# A helical minibinder against a plant DM2 domain

The target, a DM2 domain-containing protein from Mesangiospermae: MLSSGSIKPAQKERKPKKEREASDESPRKGKRQKGSTGFLAPLQLSDALMKFIGTGETELPRSDVVKRIWDYIKENNLQDPADKRNIICDEKLKELFEVDYFTGFTVSKLLTAHFIKMK

The starting binder, 86 residues long: QNQEEEEEETEEVLGMLKIQEMEARDMIKDNGLEELLPRVTNIARRYRRRIRRARSYRRKLSILYRLYDVLEEVVDREKRRRARRQ

Modelled complex:
């Protein structure tokens, strides 16, 4: 039953679970099918964006890339401490966006050129 | 097939707007400007409606890019207003 996560008696180590009522390996559908079409679908990355990310993916969804850019900005302390709206590029980010600085409001706009649509 | 293509285009641009709205809200919180959050919500709602009404992908993108500019202007104006008071 249930919950596997969920029920039960003893306390601490129950993880289990399980049950296999046929659970069935079909479930992959409920989890990712929407991500492969529409807005969430992976898009081909430009060469510069692939180099920036450096992990070998040739396609990623827009939301993943936006999150990775912001993670990079914060991990490397690229926000101007006097005005956190302004991002001051390091060499890697300047190579990608080709500006010395930009406002954080424009990250998604700057990334638009780096998603390739075959037309 | 044109209706399916237009629906996919609309969903794509509205998703980009949702990302921008989330980024703007986070940046507003990082800068201590939380009183602007309801205004961001209202602006985003109006721009989603405009995007749904636009009939071409190019026009939907133009509206989205204007939203980017409007959100930046809202924050810039408030920062300037606070600087003048101190």
């Amino acid at each position: 039953m249930l919950s596997s996560g969920s029920i039960k008696p003893a306390q601490k180590e129950r993880k289990p679970k399980k049950e296999r009522e046929a659970s069935d390996e079909s479930p992959r559908k409920g989890k990712r099918q929407k991500g492969s079409t529409g807005f969430l679908a992976p898009l081909q990355l430009s060469d510069a964006l692939m180099k920036f990310i450096g992990t070998g993916e040739t396609e990623l969804p827009r939301s993943d890339v936006v999150k990775r850019i912001w993670d990079y900005i914060k991990e490397n302390n690229l926000q101007d401490p006097a005005d956190k709206r302004n991002i001051i590029c390091d060499e890697k980010l300047k190579e990608l966006f080709e500006v010395d600085y930009f406002t954080g409001f424009t990250v998604s706009k700057l990334l638009t050129a780096h998603f390739i649509k075959m037309k | 097939q044109n209706q399916e293509e237009e629906e996919e285009e609309t969903e794509e641009v509205l998703g980009m707007l949702k990302i921008q709205e989330m980024e703007a809200r986070d940046m507003i919180k990082d800068n201590g400007l939380e009183e602007l959050l309801p205004r961001v919500t209202n602006i985003a709602r109006r721009y989603r409606r405009r995007i749904r009404r636009a009939r071409s992908y190019r026009r939907k993108l133009s509206i989205l890019y204007r939203l980017y500019d409007v959100l930046e202007e809202v924050v810039d104006r408030e920062k300037r207003r606070r600087a003048r008071r101190q």

## The site

The binder lays its first and third helices against the target. Helix 1 crosses a largely nonpolar surface formed by the target's Phe39, Val66, Trp70 and Phe105, while helix 3 runs past Thr103 and the same Phe105. Basic target residues, including Arg62, Lys74, Arg85, Lys109 and Lys117, lie around this surface.

All structures and outcomes described here come from computation rather than measurement. Each round makes a mutation in the reference, the best design up to that point, and is judged against it.

## The basic rim

Round 1 makes K79F in helix 3, where the binder's lysine only grazes the target's Asp83 and Arg85. Predicted affinity rises, and the mutant becomes the reference. The binder repositions so that Phe79 lies against Arg85, in place of its own Val75. An aromatic ring is a good partner for arginine, and removing a positive charge from that neighbourhood may also help.

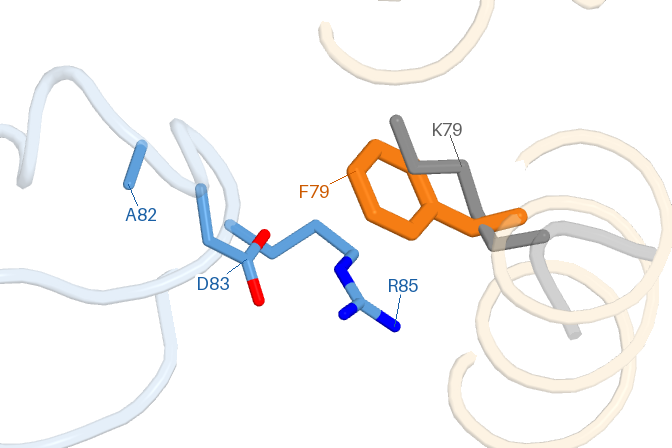
K79F near the target's Asp83 and Arg85, with the old binder overlaid on the new pose; the old side chain is gray, the new one orange and target residues blue. These views use one predicted model apiece and draw its polar contacts as dashes; the text counts only contacts that most of the models share.

Round 2 tests E12Q, early in helix 1, where the glutamate forms salt bridges with the target's Arg62 and Lys117. The mutant scores below the reference. Gln12 rests against the target's Phe39 instead. Elsewhere, the binder's Asp69 pairs with the target's Lys109, and the binder's Glu23 loses a hydrogen bond. The likely cost is the missing charge, since an amide matches the size of a carboxylate but cannot offset two cations.

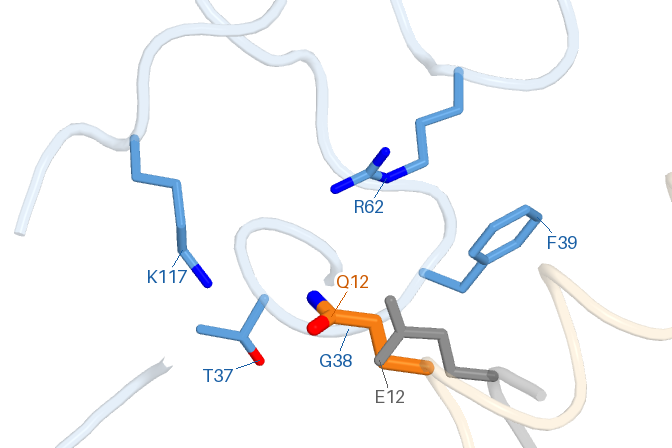
E12Q with the target's Phe39, Arg62 and Lys117.

In round 3, D76L replaces the helix 3 aspartate that forms a salt bridge with the target's Arg85. This is predicted to be strongly deleterious. Leu76 hardly reaches the arginine, and a new contact between the binder's Ala24 and the target's Phe105 does not compensate. Arg85 probably needs a polar partner here, and leucine has no atom that can accept its hydrogen bonds.

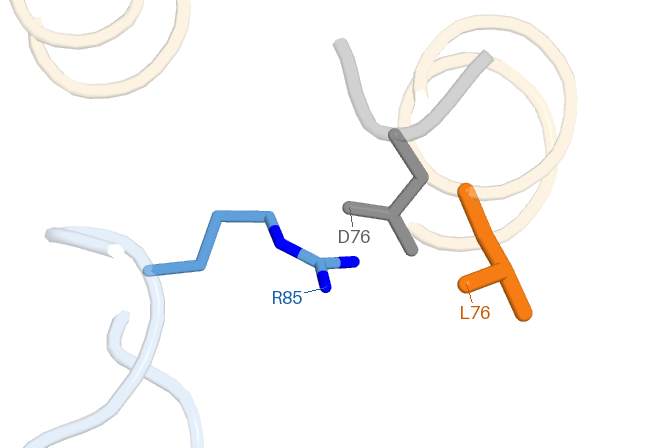
D76L beside the target's Arg85.

## Along helix 1

Round 4 brings E23T. The binder's glutamate leans on the target's Val66 and forms hydrogen bonds with Trp70 and Ser108. The mutant comes out ahead in the prediction and is carried forward. In a shifted pose, Thr23 makes only light contact with the target's Trp70 and Gly104, so the contacts alone do not explain the gain. Possibly the hydrogen bonds never repaid the cost of stripping water from a charge in such a nonpolar spot.

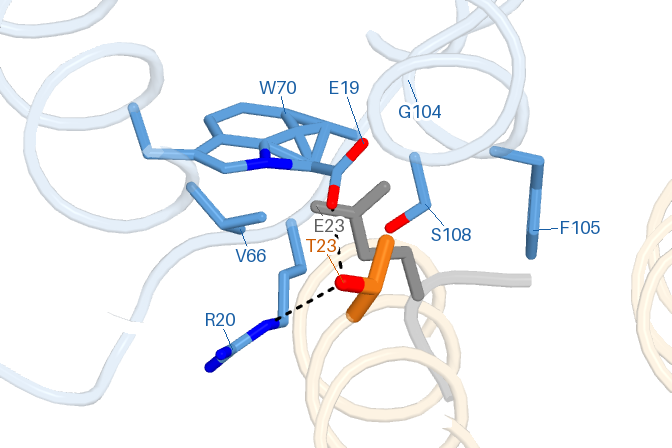
E23T among the target's Val66, Trp70, Gly104, Phe105 and Ser108.

G15L, in round 5, adds a side chain where the binder's glycine just brushes the target's Phe39. Predicted affinity falls. Leu15 does meet the ring, but the binder moves as well. Although leucine normally suits both a helix and an aromatic neighbour, there may be too little room for it at this point of approach.

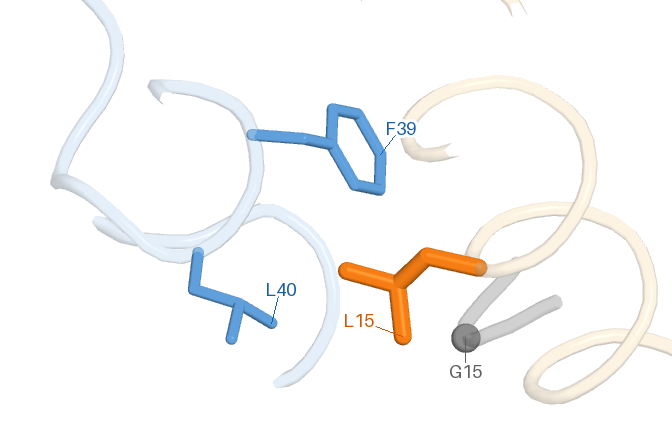
G15L next to the target's Phe39 and Leu40.

Round 6 applies T23Q to the threonine that sits lightly against the target's Trp70 and Gly104. The mutation is predicted to be neutral, and threonine stays. With the pose adjusted, Gln23 reaches the target's Val66 and hydrogen-bonds to Ser108, as does the binder's Gln20. Glutamine restores much of what glutamate did yet performs like threonine, which suggests that the original drawback was charge rather than length.

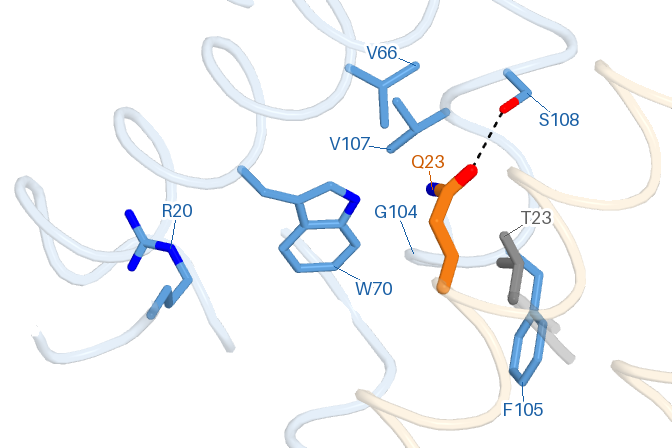
T23Q with the target's Val66, Trp70 and Ser108.

In round 7, Q20M changes a binder glutamine that hydrogen-bonds to the backbone of the target's Phe105. The mutant scores far below the reference. Met20 finds no lasting contact with the target. Methionine has similar reach but lacks the amide, so a backbone group at the heart of the site is probably left without its partner.

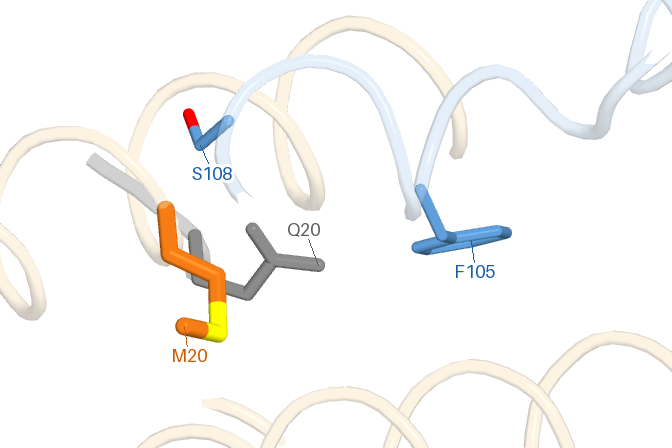
Q20M near the target's Phe105 and Ser108.

Round 8 makes N2Y at the binder's N-terminus, where the asparagine has no persistent contact with the target. Predicted affinity is essentially unchanged, and the mutation is not kept. Tyr2 makes no regular contact either, and presumably lies too far from the site to matter.

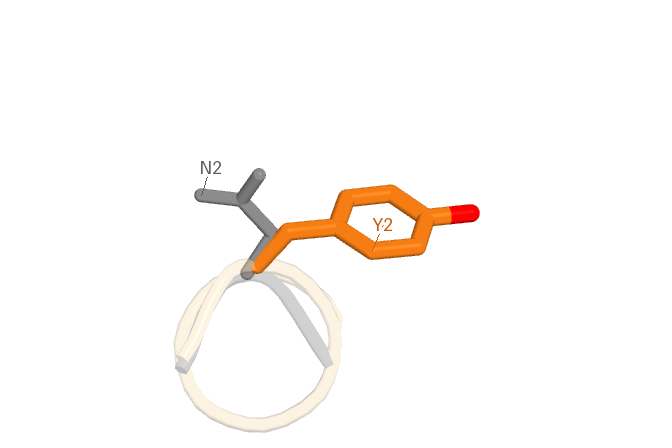
N2Y, with the old binder overlaid on the new pose and no target residue near enough to be drawn.

D26Y, in round 9, alters another helix 1 residue with no stable target contact. It is expected to hurt badly. Tyr26 gains no partner, the pose changes, and the hydrogen bond from the binder's Glu72 to the target's Thr103 disappears, though the binder's Gln20 gains one to Ser108. Local contacts do not account for the loss; the ring's bulk, or the removal of an acid near a basic surface, may unsettle the docking.

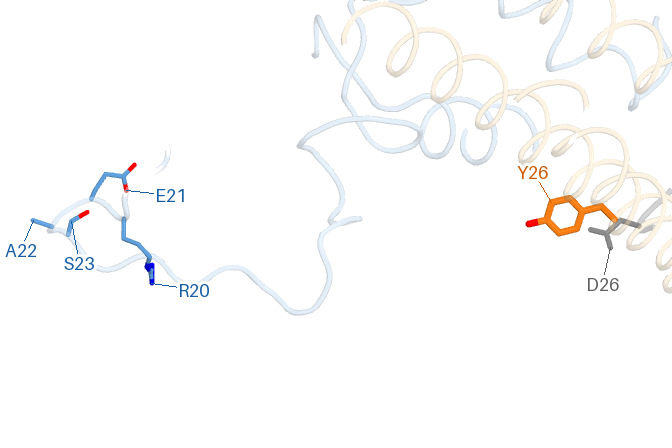
D26Y with the target's Arg20, Glu21, Ala22 and Ser23.

## Around Phe105 and Trp70

Round 10 tests Y68L in helix 3, where the tyrosine lies across the target's Ser108 and Lys109. The mutant comes out behind in the prediction. Leu68 keeps Lys109 but exchanges Ser108 for Phe105, and the binder's Gln20 loses its hydrogen bond to the Phe105 backbone. The flat ring probably covers this patch better and may help hold Gln20 in position.

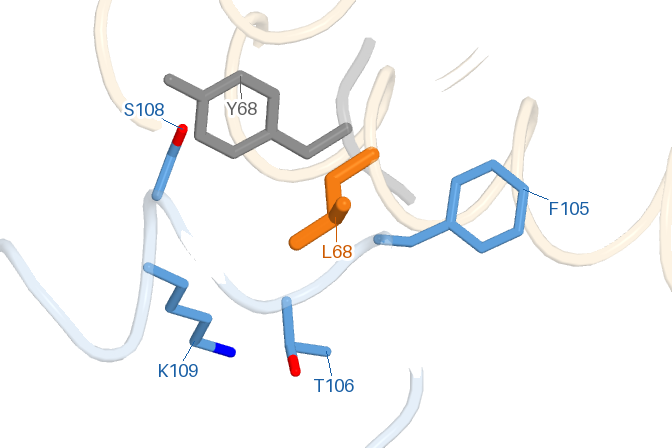
Y68L with the target's Phe105, Ser108 and Lys109.

In round 11, A24L enlarges a helix 1 alanine at the very edge of contact with the target's Phe105. Predicted affinity falls sharply. Leu24 presses against the ring, the binder is displaced, and its Glu72 again lets go of the target's Thr103. The space around Phe105 appears to be full already, so that extra bulk acts as a wedge.

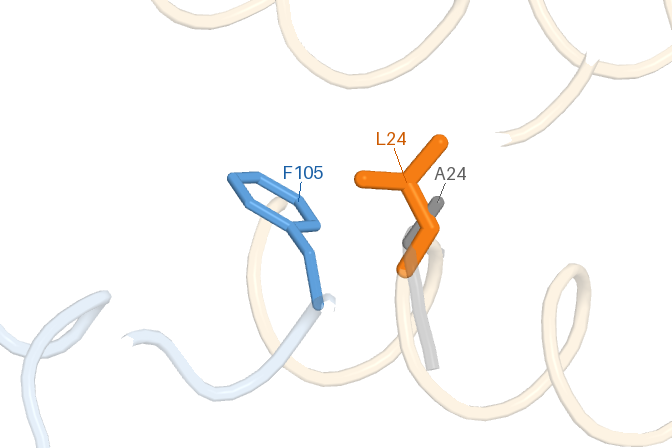
A24L beside the target's Phe105, with the old binder overlaid on the new pose.

Round 12 makes T23V, swapping a hydroxyl for a methyl group on the binder residue that skims the target's Trp70 and Gly104. This is predicted to be deleterious. Val23 settles against Trp70 and the pose moves: the binder's Met16 reaches the target's Phe39, while its Ile19 leaves Arg62. Since threonine and glutamine both do better, the position seems to prefer some uncharged polarity.

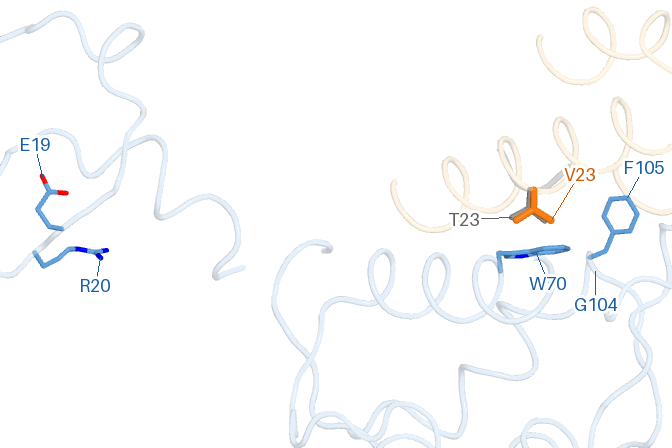
T23V with the target's Trp70, Gly104 and Phe105.

## The Arg85 loop and its surroundings

N31L, in round 13, changes a helix 1 asparagine that makes only glancing contact with the target's Lys84. The mutation is expected to help, and it joins the reference. After a shift in pose, Leu31 lies along the target's Lys84 and Arg85, although the binder's Arg80 now comes close to the like charge of Arg85. Lysine and arginine have long hydrocarbon stems, and covering these probably outweighs the repulsion.

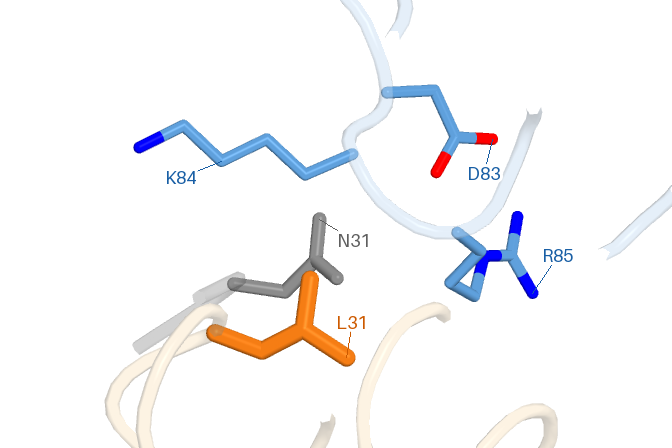
N31L with the target's Asp83, Lys84 and Arg85.

Round 14 applies E72D to the helix 3 glutamate that hydrogen-bonds to the target's Thr103 and rests on Phe105. The mutant comes out far behind in the prediction. Asp72 still touches Phe105 but trades Thr103 for a salt bridge with Arg85. The binder reseats, gaining contacts with Phe105 and Lys109, while its Leu31 parts from Lys84 and its Phe79 from Arg85. The charge is the same, so the likely fault is a side chain too short to hold Thr103.

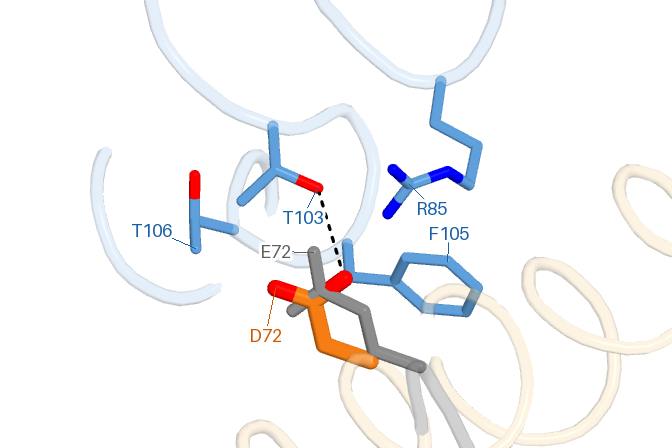
E72D with the target's Arg85, Thr103 and Phe105.

In round 15, D76N removes the charge from the binder aspartate that nestles against the target's Arg85 and forms a salt bridge with it. The mutant scores level with the reference, which keeps its aspartate. Asn76 hydrogen-bonds to Arg85 in a shifted pose. Taken with the leucine of round 3, this implies that a polar contact matters here more than a formal charge.

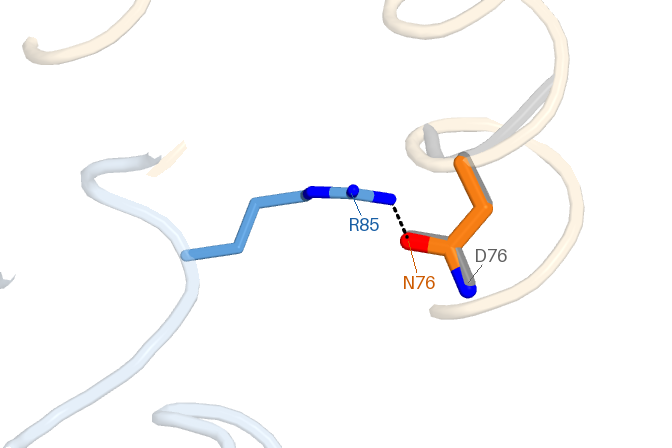
D76N beside the target's Arg85, with the old binder overlaid on the new pose.

Round 16 tries D26Y on the reference that now carries Leu31; the binder's aspartate still has no regular target partner. Predicted affinity falls steeply. This time Tyr26 lies on the target's Val66 and Trp70, and the binder's Met22 meets Ser63. However, the altered pose separates the binder's Glu12 and Met16 from Arg62, and its Glu72 from Thr103. With or without contacts of its own, tyrosine here seems to pull the binder off its anchors.

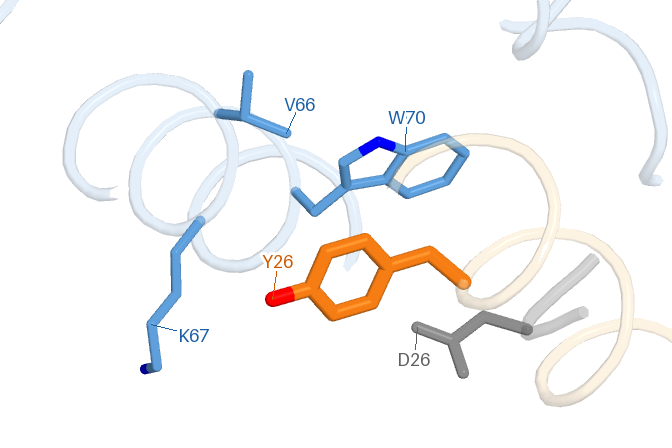
D26Y with the target's Val66, Lys67 and Trp70.

## The assembled interface

The best design carries K79F, E23T and N31L. It scores far above the starting binder, and its interface is predicted with confidence.

Its sequence: QNQEEEEEETEEVLGMLKIQEMTARDMIKDLGLEELLPRVTNIARRYRRRIRRARSYRRKLSILYRLYDVLEEVVDREFRRRARRQ

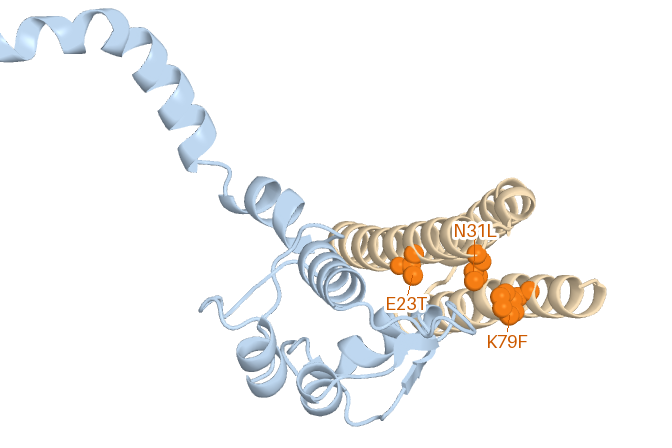
The final complex, with the target in pale blue, the binder in pale orange and the side chains that differ from the start as orange spheres.

## What the target wants

The predictions favor a nonpolar centre held in register by precise polar contacts. The binder's Ile19, Met27 and Val75 together cover the target's Phe39, Val66, Trp70 and Phe105, though these binder positions go untested. Around them, the favored binder residues are an acid at 12 for Arg62 and Lys117, glutamine at 20 for the Phe105 backbone, and tyrosine at 68 over Ser108 and Lys109. Position 72 appears to need the full length of glutamate: its bond to Thr103 is absent in several of the largest predicted losses.

At the target's Lys84 and Arg85, the predictions favor leucine at binder position 31 and phenylalanine at 79, with aspartate or asparagine at 76 as a polar partner. Near the target's Trp70, position 23 does best with a neutral polar residue such as threonine or glutamine.

They disfavor added bulk at binder positions 15, 24 and 26, and purely nonpolar replacements at 20, 23 and 76. On this surface, a new contact that displaces the established ones is often predicted to cost more than it gains.